# Mutating a minibinder against a DUF6285 protein

The binder covered a largely helical surface on a DUF6285 domain-containing protein from Azospirillaceae. Leucine and isoleucine side chains formed a nonpolar patch there, bordered by arginines, aspartates and a short loop. All structures, and all gains and losses in binding, were estimated by computation rather than measured.

Target sequence: MTPELPDAGNLLETALNSLRTDLLPYLPDHARYTGLMVANALSIALRDLRAEPARAEMEAAMTRLIGRNDATTLCRAIQAGRFDAPDHDSALRLNLLLITKARLSINNPKALG

Starting binder, 69 residues: DKEELKEEALAFFEALAPDLENEEALEEAREVFEEIFDEMDVDGMTISQILRAIFSHPKMQKVLYPDEQ

Structure prediction before any mutation:
Amino acid sequence: MTPELPDAGNLLETALNSLRTDLLPYLPDHARYTGLMVANALSIALRDLRAEPARAEMEAAMTRLIGRNDATTLCRAIQAGRFDAPDHDSALRLNLLLITKARLSINNPKALG
Amino acid sequence: DKEELKEEALAFFEALAPDLENEEALEEAREVFEEIFDEMDVDGMTISQILRAIFSHPKMQKVLYPDEQ
Repeated sequence: MTPELPDAGNLLETALNSLRTDLLPYLPDHARYTGLMVANALSIALRDLRAEPARAEMEAAMTRLIGRNDATTLCRAIQAGRFDAPDHDSALRLNLLLITKARLSINNPKALG
Repeated sequence: DKEELKEEALAFFEALAPDLENEEALEEAREVFEEIFDEMDVDGMTISQILRAIFSHPKMQKVLYPDEQ
């Protein structure tokens, strides 16, 4: 199997880590604010880049369950018993796991470790 | 294991519950979830049945939809 090339997110993460570890501690005082602003910009770009796949996964999982991206409709469908049959319940659990993981990756990216 | 199921169901509940803009309301919803879940006999219940029971419970309805009382 051919190894995958580094993606943009991995490149940004490597650049951010290198900046924080190898550059920021050694900047002269007059460059320190600029260095912090660059690190902040990289962090924001990385978060945004990685949030898009998670949002797409949440939408896909919701659409598989109820045909549209609407958590309120899904909640009402659960209350109405639409997922009580065993095969429907299994689909619900699988897709809710995917939604939950995606929400965590967007809302708490620092919980990655 | 009831404790593992509780953690899973709570995560699903938080993904499905209406947006609670107030941190106090969110914490109350978690507390009510745990109160209801701890009193449930979950043997043989599916995740759909558990979520249905919790969302339908009158105490949870008051927390999530206070204007519909």

Initially, binder helix 1 placed Phe12 and Leu16 on the patch around target Leu74, Leu96 and Leu97. Binder helix 3 ran along target Cys75, Ile78 and Gln79 and reached Asp84 and Asp89. Each trial mutated the best design so far and was compared with it.

## Trial 1

With Glu8 to Lys, Ser48 to Ala and Arg52 to Lys, predicted binding was weaker. In helix 1, Lys8 lost the salt bridge to target Arg93, as expected from a charge reversal. In helix 3, Ala48 lacked serine's hydrogen bonds to target Phe83 and Asp84. Lys52 still paired with Asp84 but no longer bonded to the target Gln79 backbone.

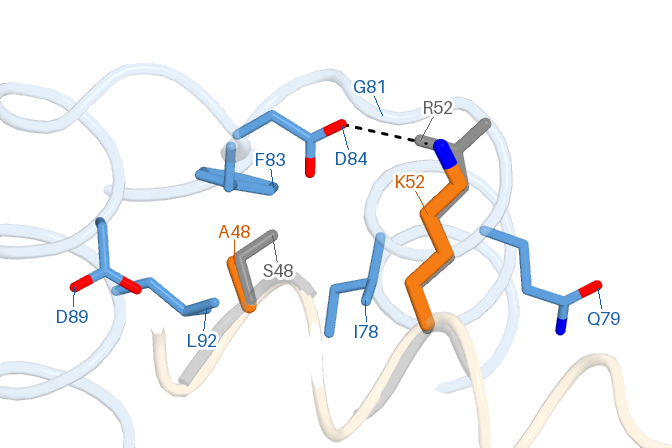
Arg52 to Lys and Ser48 to Ala near target Gln79, Phe83, Asp84 and Asp89, with the old binder laid onto the new pose (old side chains gray, new orange, target blue). Dashes in these pictures mark polar contacts in a single prediction; the text counts only contacts that most of the models share.

## Trial 2

Phe12 to Tyr and Phe55 to Ala were together predicted to be strongly deleterious. No reliable pose emerged. Phe12 had rested on target Arg93, Leu96 and Leu97, where an added hydroxyl may be hard to bury. Ala55 removed a helix 3 ring that had covered target Cys75 and Gln79.

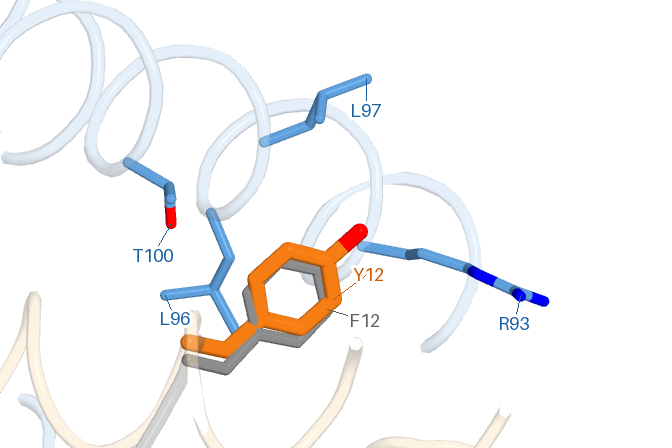
Phe12 to Tyr beside target Arg93, Leu96, Leu97 and Thr100.

## Trial 3

For Glu8 to Asp, Ala11 to Gly and Ser48 to Leu, the predicted effect was strongly negative. The pose was uncertain. Aspartate may be too short to reach target Arg93, glycine could loosen helix 1, and leucine may crowd the space beside target Phe83 and Asp89.

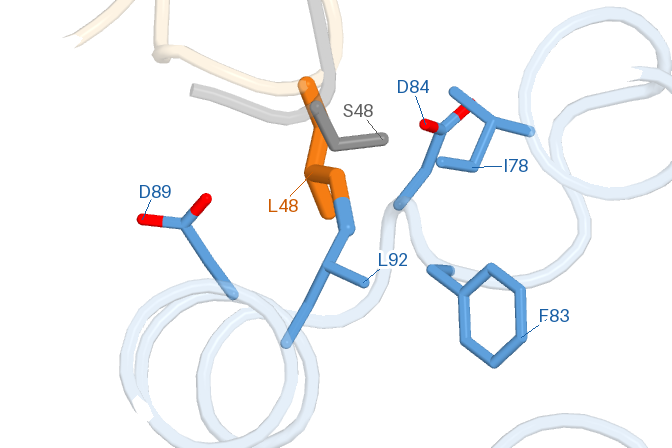
Ser48 to Leu among target Ile78, Phe83, Asp84, Asp89 and Leu92.

## Trial 4

Lys2 to Glu, Ala11 to Pro and Phe55 to Met gave weaker predicted binding. Neither residue at position 2 engaged the target steadily, and Met55 preserved the packing on target Cys75 and Gln79. Pro11 gained a backbone hydrogen bond to target Thr100, but may have strained helix 1. Binder Leu51 lost target Ile78, and binder Ser48 lost its bond to target Asp84.

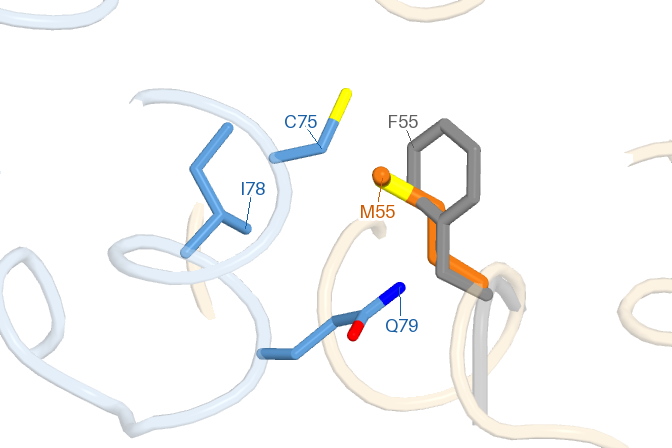
Phe55 to Met beside target Cys75, Ile78 and Gln79.

## Trial 5

With Ala15 to Val, Leu16 to Phe and Phe55 to Ala, predicted binding was stronger. In helix 1, Val15 packed on target Leu96 and Ile99, where alanine had only grazed the surface. Phe16 kept target Leu74 and traded Leu96 for Cys75 and Ile78. Ala55 withdrew from Cys75, so the new ring plausibly used space vacated by the old one. Binder Tyr65 and Glu68 also reached target Arg76. All three mutations were carried forward.

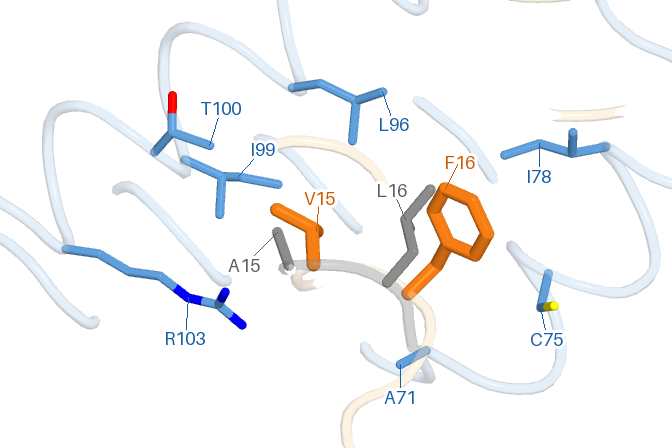
Leu16 to Phe and Ala15 to Val near target Cys75, Ile78, Leu96 and Ile99.

## Trial 6

Glu8 to His, Asp19 to Ser and Ala55 to Leu made predicted binding much weaker. His8 gave up the salt bridge to target Arg93, while loop position 19 remained without a steady partner. Leu55 added packing on target Cys75 and Ile78, but binder Phe12 lost target Arg93 and Leu97, and binder Val15 lost Leu96, suggesting that helix 1 had shifted.

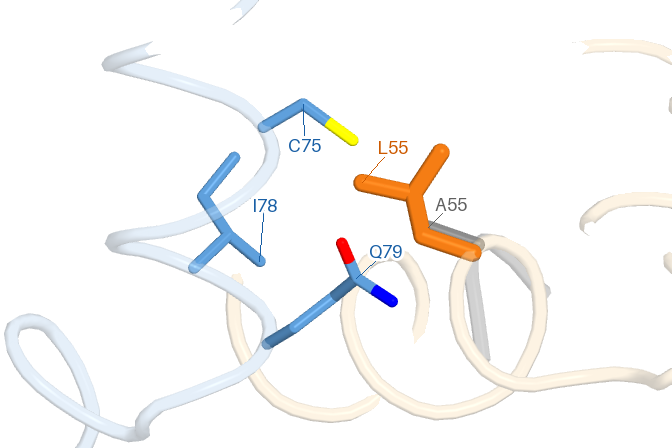
Ala55 to Leu beside target Cys75, Ile78 and Gln79.

## Trial 7

The predicted effect of Glu8 to Ile with Ile47 to Phe was strongly negative. Ile8 exchanged the salt bridge for packing on target Leu97. At the start of helix 3, Phe47 extended beyond target Arg93 to Leu92 and Leu96. Binder Phe12 lost Arg93 and Leu97, possibly displaced by the larger neighbor.

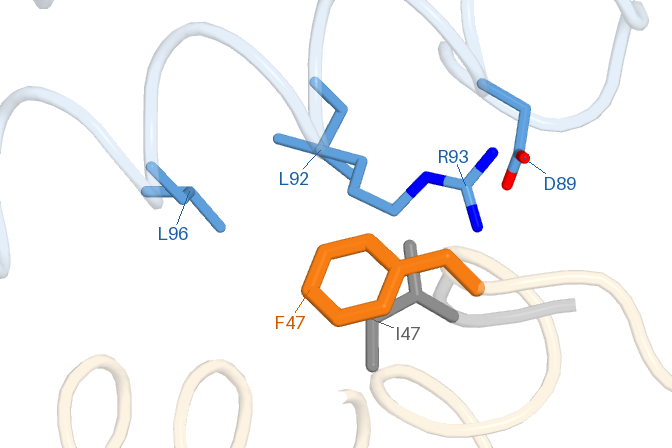
Ile47 to Phe near target Asp89, Leu92, Arg93 and Leu96.

## Trial 8

Val15 to Glu, Ile47 to Ala and Ala55 to Leu were predicted to be highly deleterious as a set. The binder could not be placed with confidence. Glu15 introduced a charge where valine had met nonpolar target Leu96 and Ile99. Ala47 offered less surface to target Arg93, and Leu55 may have crowded binder Phe16.

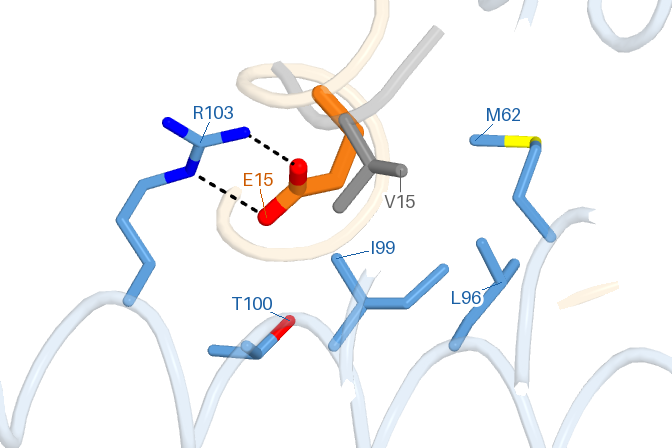
Val15 to Glu near target Leu96, Ile99, Thr100 and Arg103.

## Trial 9

After Glu8 to Gln, Ile47 to Leu and Ser56 to Val, predicted binding was far weaker. No dependable pose was found. Glutamine lacked the charge that had paired with target Arg93, and leucine reshaped the side chain lying against that arginine. Val56, in helix 3, removed a hydroxyl near target Gln79.

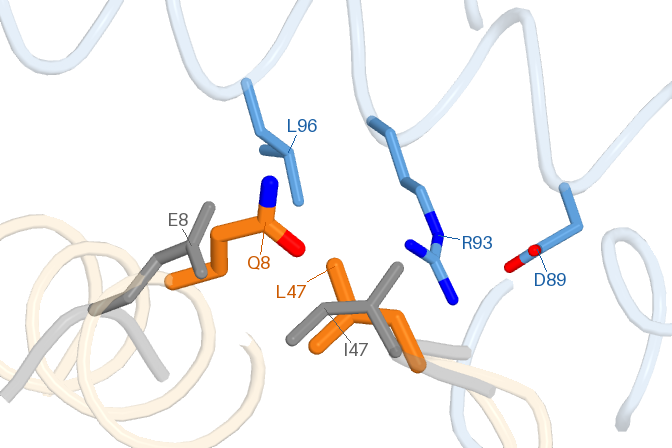
Ile47 to Leu and Glu8 to Gln near target Asp89, Arg93 and Leu96.

## Trial 10

Combining Glu8 to Ala, Ala11 to Ile and Arg52 to Gln had a large negative predicted effect. The pose was unresolved. Ala8 and Gln52 could not form the salt bridges to target Arg93 and Asp84, respectively, a likely cost. Ile11 added bulk near target Thr100.

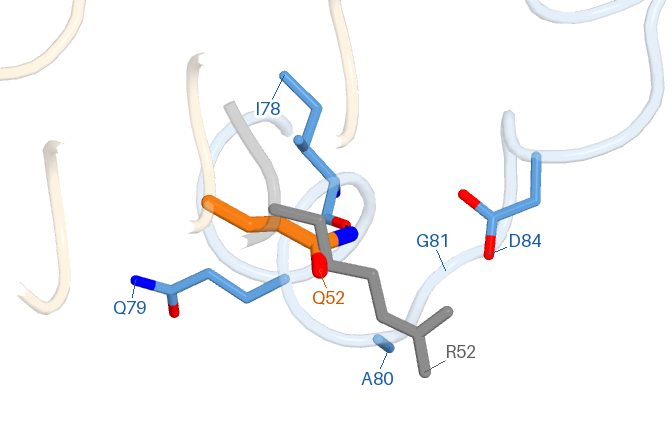
Arg52 to Gln beside target Ile78, Gln79, Gly81 and Asp84.

## Trial 11

Glu14 to Asn, Val15 to Met and Asp19 to Leu left predicted binding much weaker. The model gave no trustworthy placement. Methionine may fit target Leu96 and Ile99 less well than compact valine. In helix 1, Glu14 had bonded to target Arg103 through its backbone, and Asp19 had lacked a stable contact, so their roles were unclear.

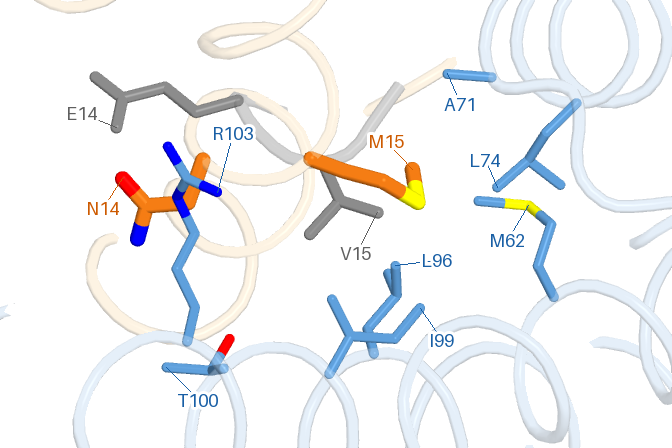
Val15 to Met and Glu14 to Asn near target Leu96, Ile99, Thr100 and Arg103.

## Trial 12

Arg52 to Met, Leu64 to Glu and Tyr65 to Lys were jointly predicted to be very deleterious. The pose was doubtful. Met52 could not pair with target Asp84, and Glu64 put a charge in helix 4 near target Cys75. In the following loop, Tyr65 had packed on target Arg76 and hydrogen-bonded to Gln79; lysine might instead repel that arginine.

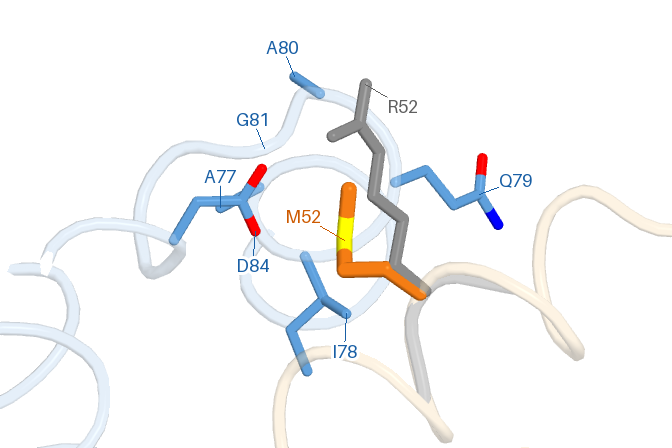
Arg52 to Met near target Ile78, Gln79 and Asp84, with the variant laid onto the earlier design's pose.

## Trial 13

With Phe12 to Ile and Leu64 to Met, the predicted effect was sharply negative. No convincing pose remained. Phe12 had spanned target Arg93, Leu96, Leu97 and Thr100, a surface that isoleucine probably could not cover. Leu64 had only brushed target Cys75 and Gln79, making position 12 the likelier cause.

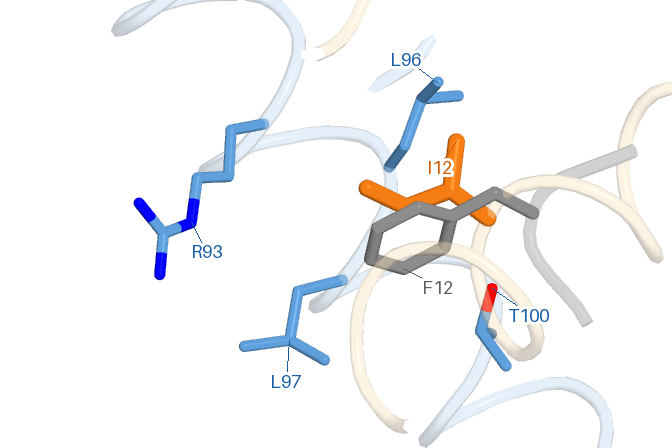
Phe12 to Ile beside target Arg93, Leu96, Leu97 and Thr100.

## Trial 14

Leu51 to Phe and Ala55 to Arg produced far weaker predicted binding. Both larger helix 3 residues gained packing, Phe51 on target Ile78 and Arg55 on target Cys75. Binder Val15, however, moved from target Leu96 and Ile99 to Leu74, and binder Glu14 swapped its backbone bond to target Arg103 for a salt bridge. The added bulk may have pushed helix 1 out of position.

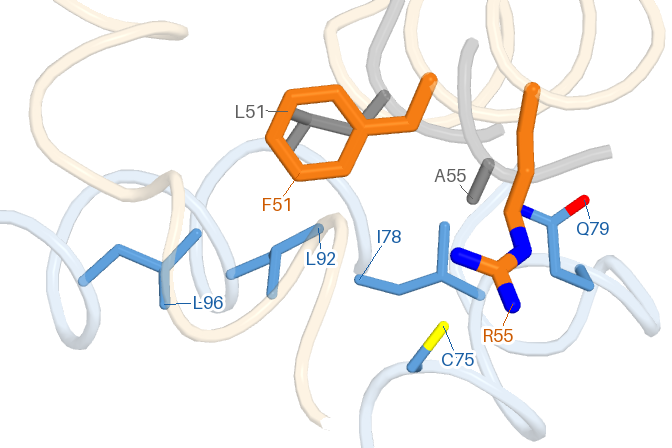
Ala55 to Arg and Leu51 to Phe near target Cys75, Ile78, Gln79, Leu92 and Leu96.

## Trial 15

Ser48 to Gly and Ser56 to Asn were together predicted to be beneficial. Gly48 surrendered serine's hydrogen bonds to target Phe83 and Asp89, but perhaps let its neighbors settle closer: binder Thr46 reached the target Asp84 backbone and Pro86, and binder Ile47 reached target Leu92. The longer Asn56 packed on target Gln79 and bonded to its backbone, a bond that binder Arg52 lost. Both mutations were carried forward.

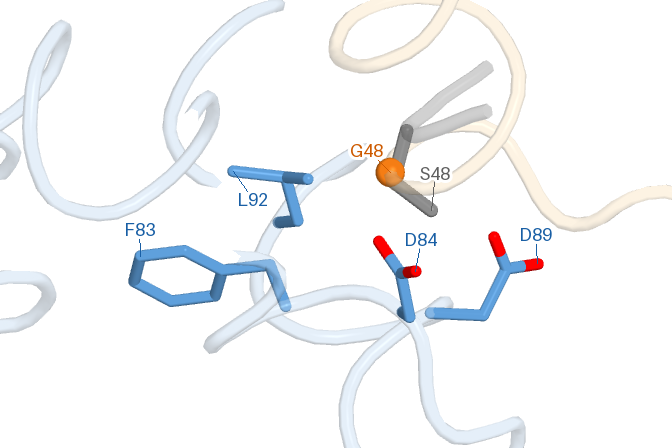
Ser48 to Gly beside target Phe83, Asp84, Asp89 and Leu92.

## Trial 16

For Pro18 to Lys, Ile47 to Leu and Asn56 to Ser, predicted binding was much weaker. Ser56 lost the hydrogen bond to target Gln79, whereas Leu47 retained isoleucine's contacts. Lys18, replacing a rigid loop residue near target Cys75, lay against the like-charged target Arg103. Binder Phe12 and Val15 lost target Leu97 and Leu96, respectively, again suggesting movement of helix 1.

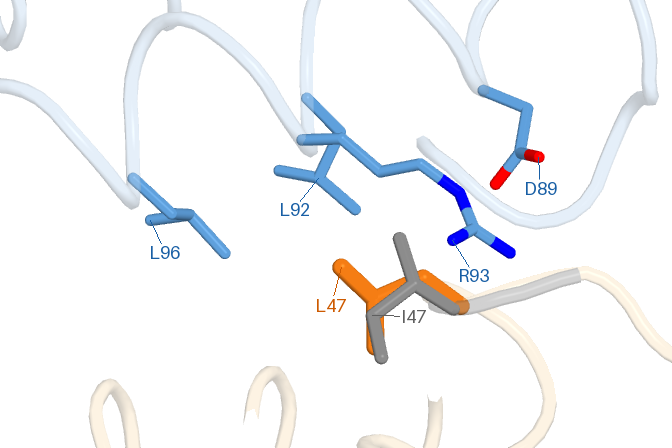
Ile47 to Leu near target Asp89, Leu92, Arg93 and Leu96.

## Trial 17

The predicted effect of Gln49 to Asn and Gln61 to Tyr was negative. In helix 3, the shorter Asn49 no longer bonded to the target Asp84 backbone, and binder Thr46 also lost Asp84 and Pro86. Tyr61, in helix 4, gained a hydrogen bond to target Arg76, which apparently did not compensate.

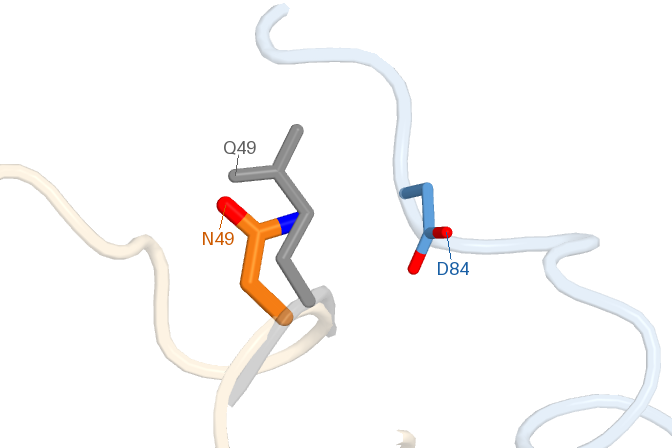
Gln49 to Asn beside target Asp84.

## Trial 18

Glu14 to Lys, Arg52 to Met and Ala55 to Phe were predicted to be strongly deleterious in combination. Lys14 lost the backbone bond to target Arg103 and put a positive charge near it. Met52 kept arginine's packing but not its salt bridge to target Asp84. Phe55 regained target Cys75 and Gln79, possibly competing with binder Phe16 for room.

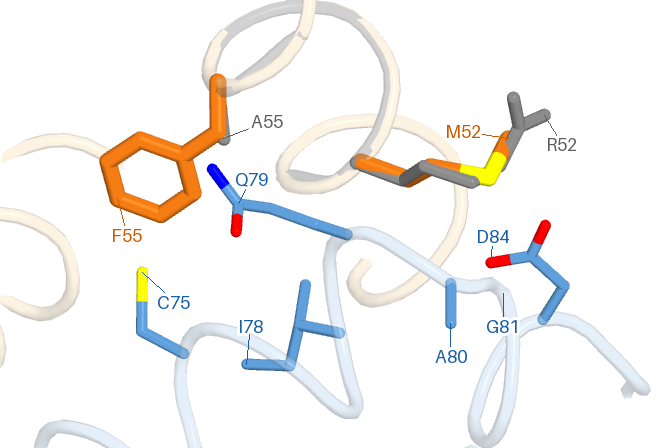
Arg52 to Met and Ala55 to Phe near target Cys75, Ile78, Gln79 and Asp84.

## The best design

The best design came from trial 15 and carried Ala15 to Val, Leu16 to Phe, Ser48 to Gly, Phe55 to Ala and Ser56 to Asn. Its predicted binding was much stronger than that of the starting binder, and its interface was modelled with confidence.

Final sequence: DKEELKEEALAFFEVFAPDLENEEALEEAREVFEEIFDEMDVDGMTIGQILRAIANHPKMQKVLYPDEQ

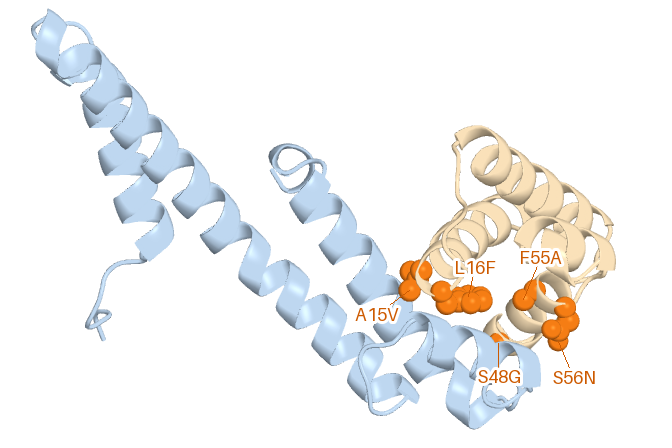
The whole final complex, with the target pale blue, the binder pale orange and side chains that differ from the start as orange spheres.

## What the predictions favor

Every trial combined mutations, so preferences at single positions remain inferences. On binder helix 1, the predictions favored nonpolar packing: Phe12 on target Leu96 and Leu97, compact Val15 on Leu96 and Ile99, and Phe16 on Leu74, Cys75 and Ile78. Binder Ile47 and Leu51 extended this core to target Leu92 and Ile78.

At the rim, they favored salt bridges from binder Glu8 to target Arg93 and from binder Arg52 to target Asp84, and every variant replacing either residue fared worse. They also favored polar side chains able to reach the target backbone, with Thr46 and Gln49 at Asp84 and Asn56 at Gln79, and a minimal residue, glycine, at binder position 48.

The changes to avoid, on these predictions, were replacing Phe12, placing charge on the nonpolar patch, putting lysine near target Arg103, and enlarging position 55 once Phe16 was present. Added local packing repeatedly accompanied weaker predicted binding when helix 1 lost its own contacts.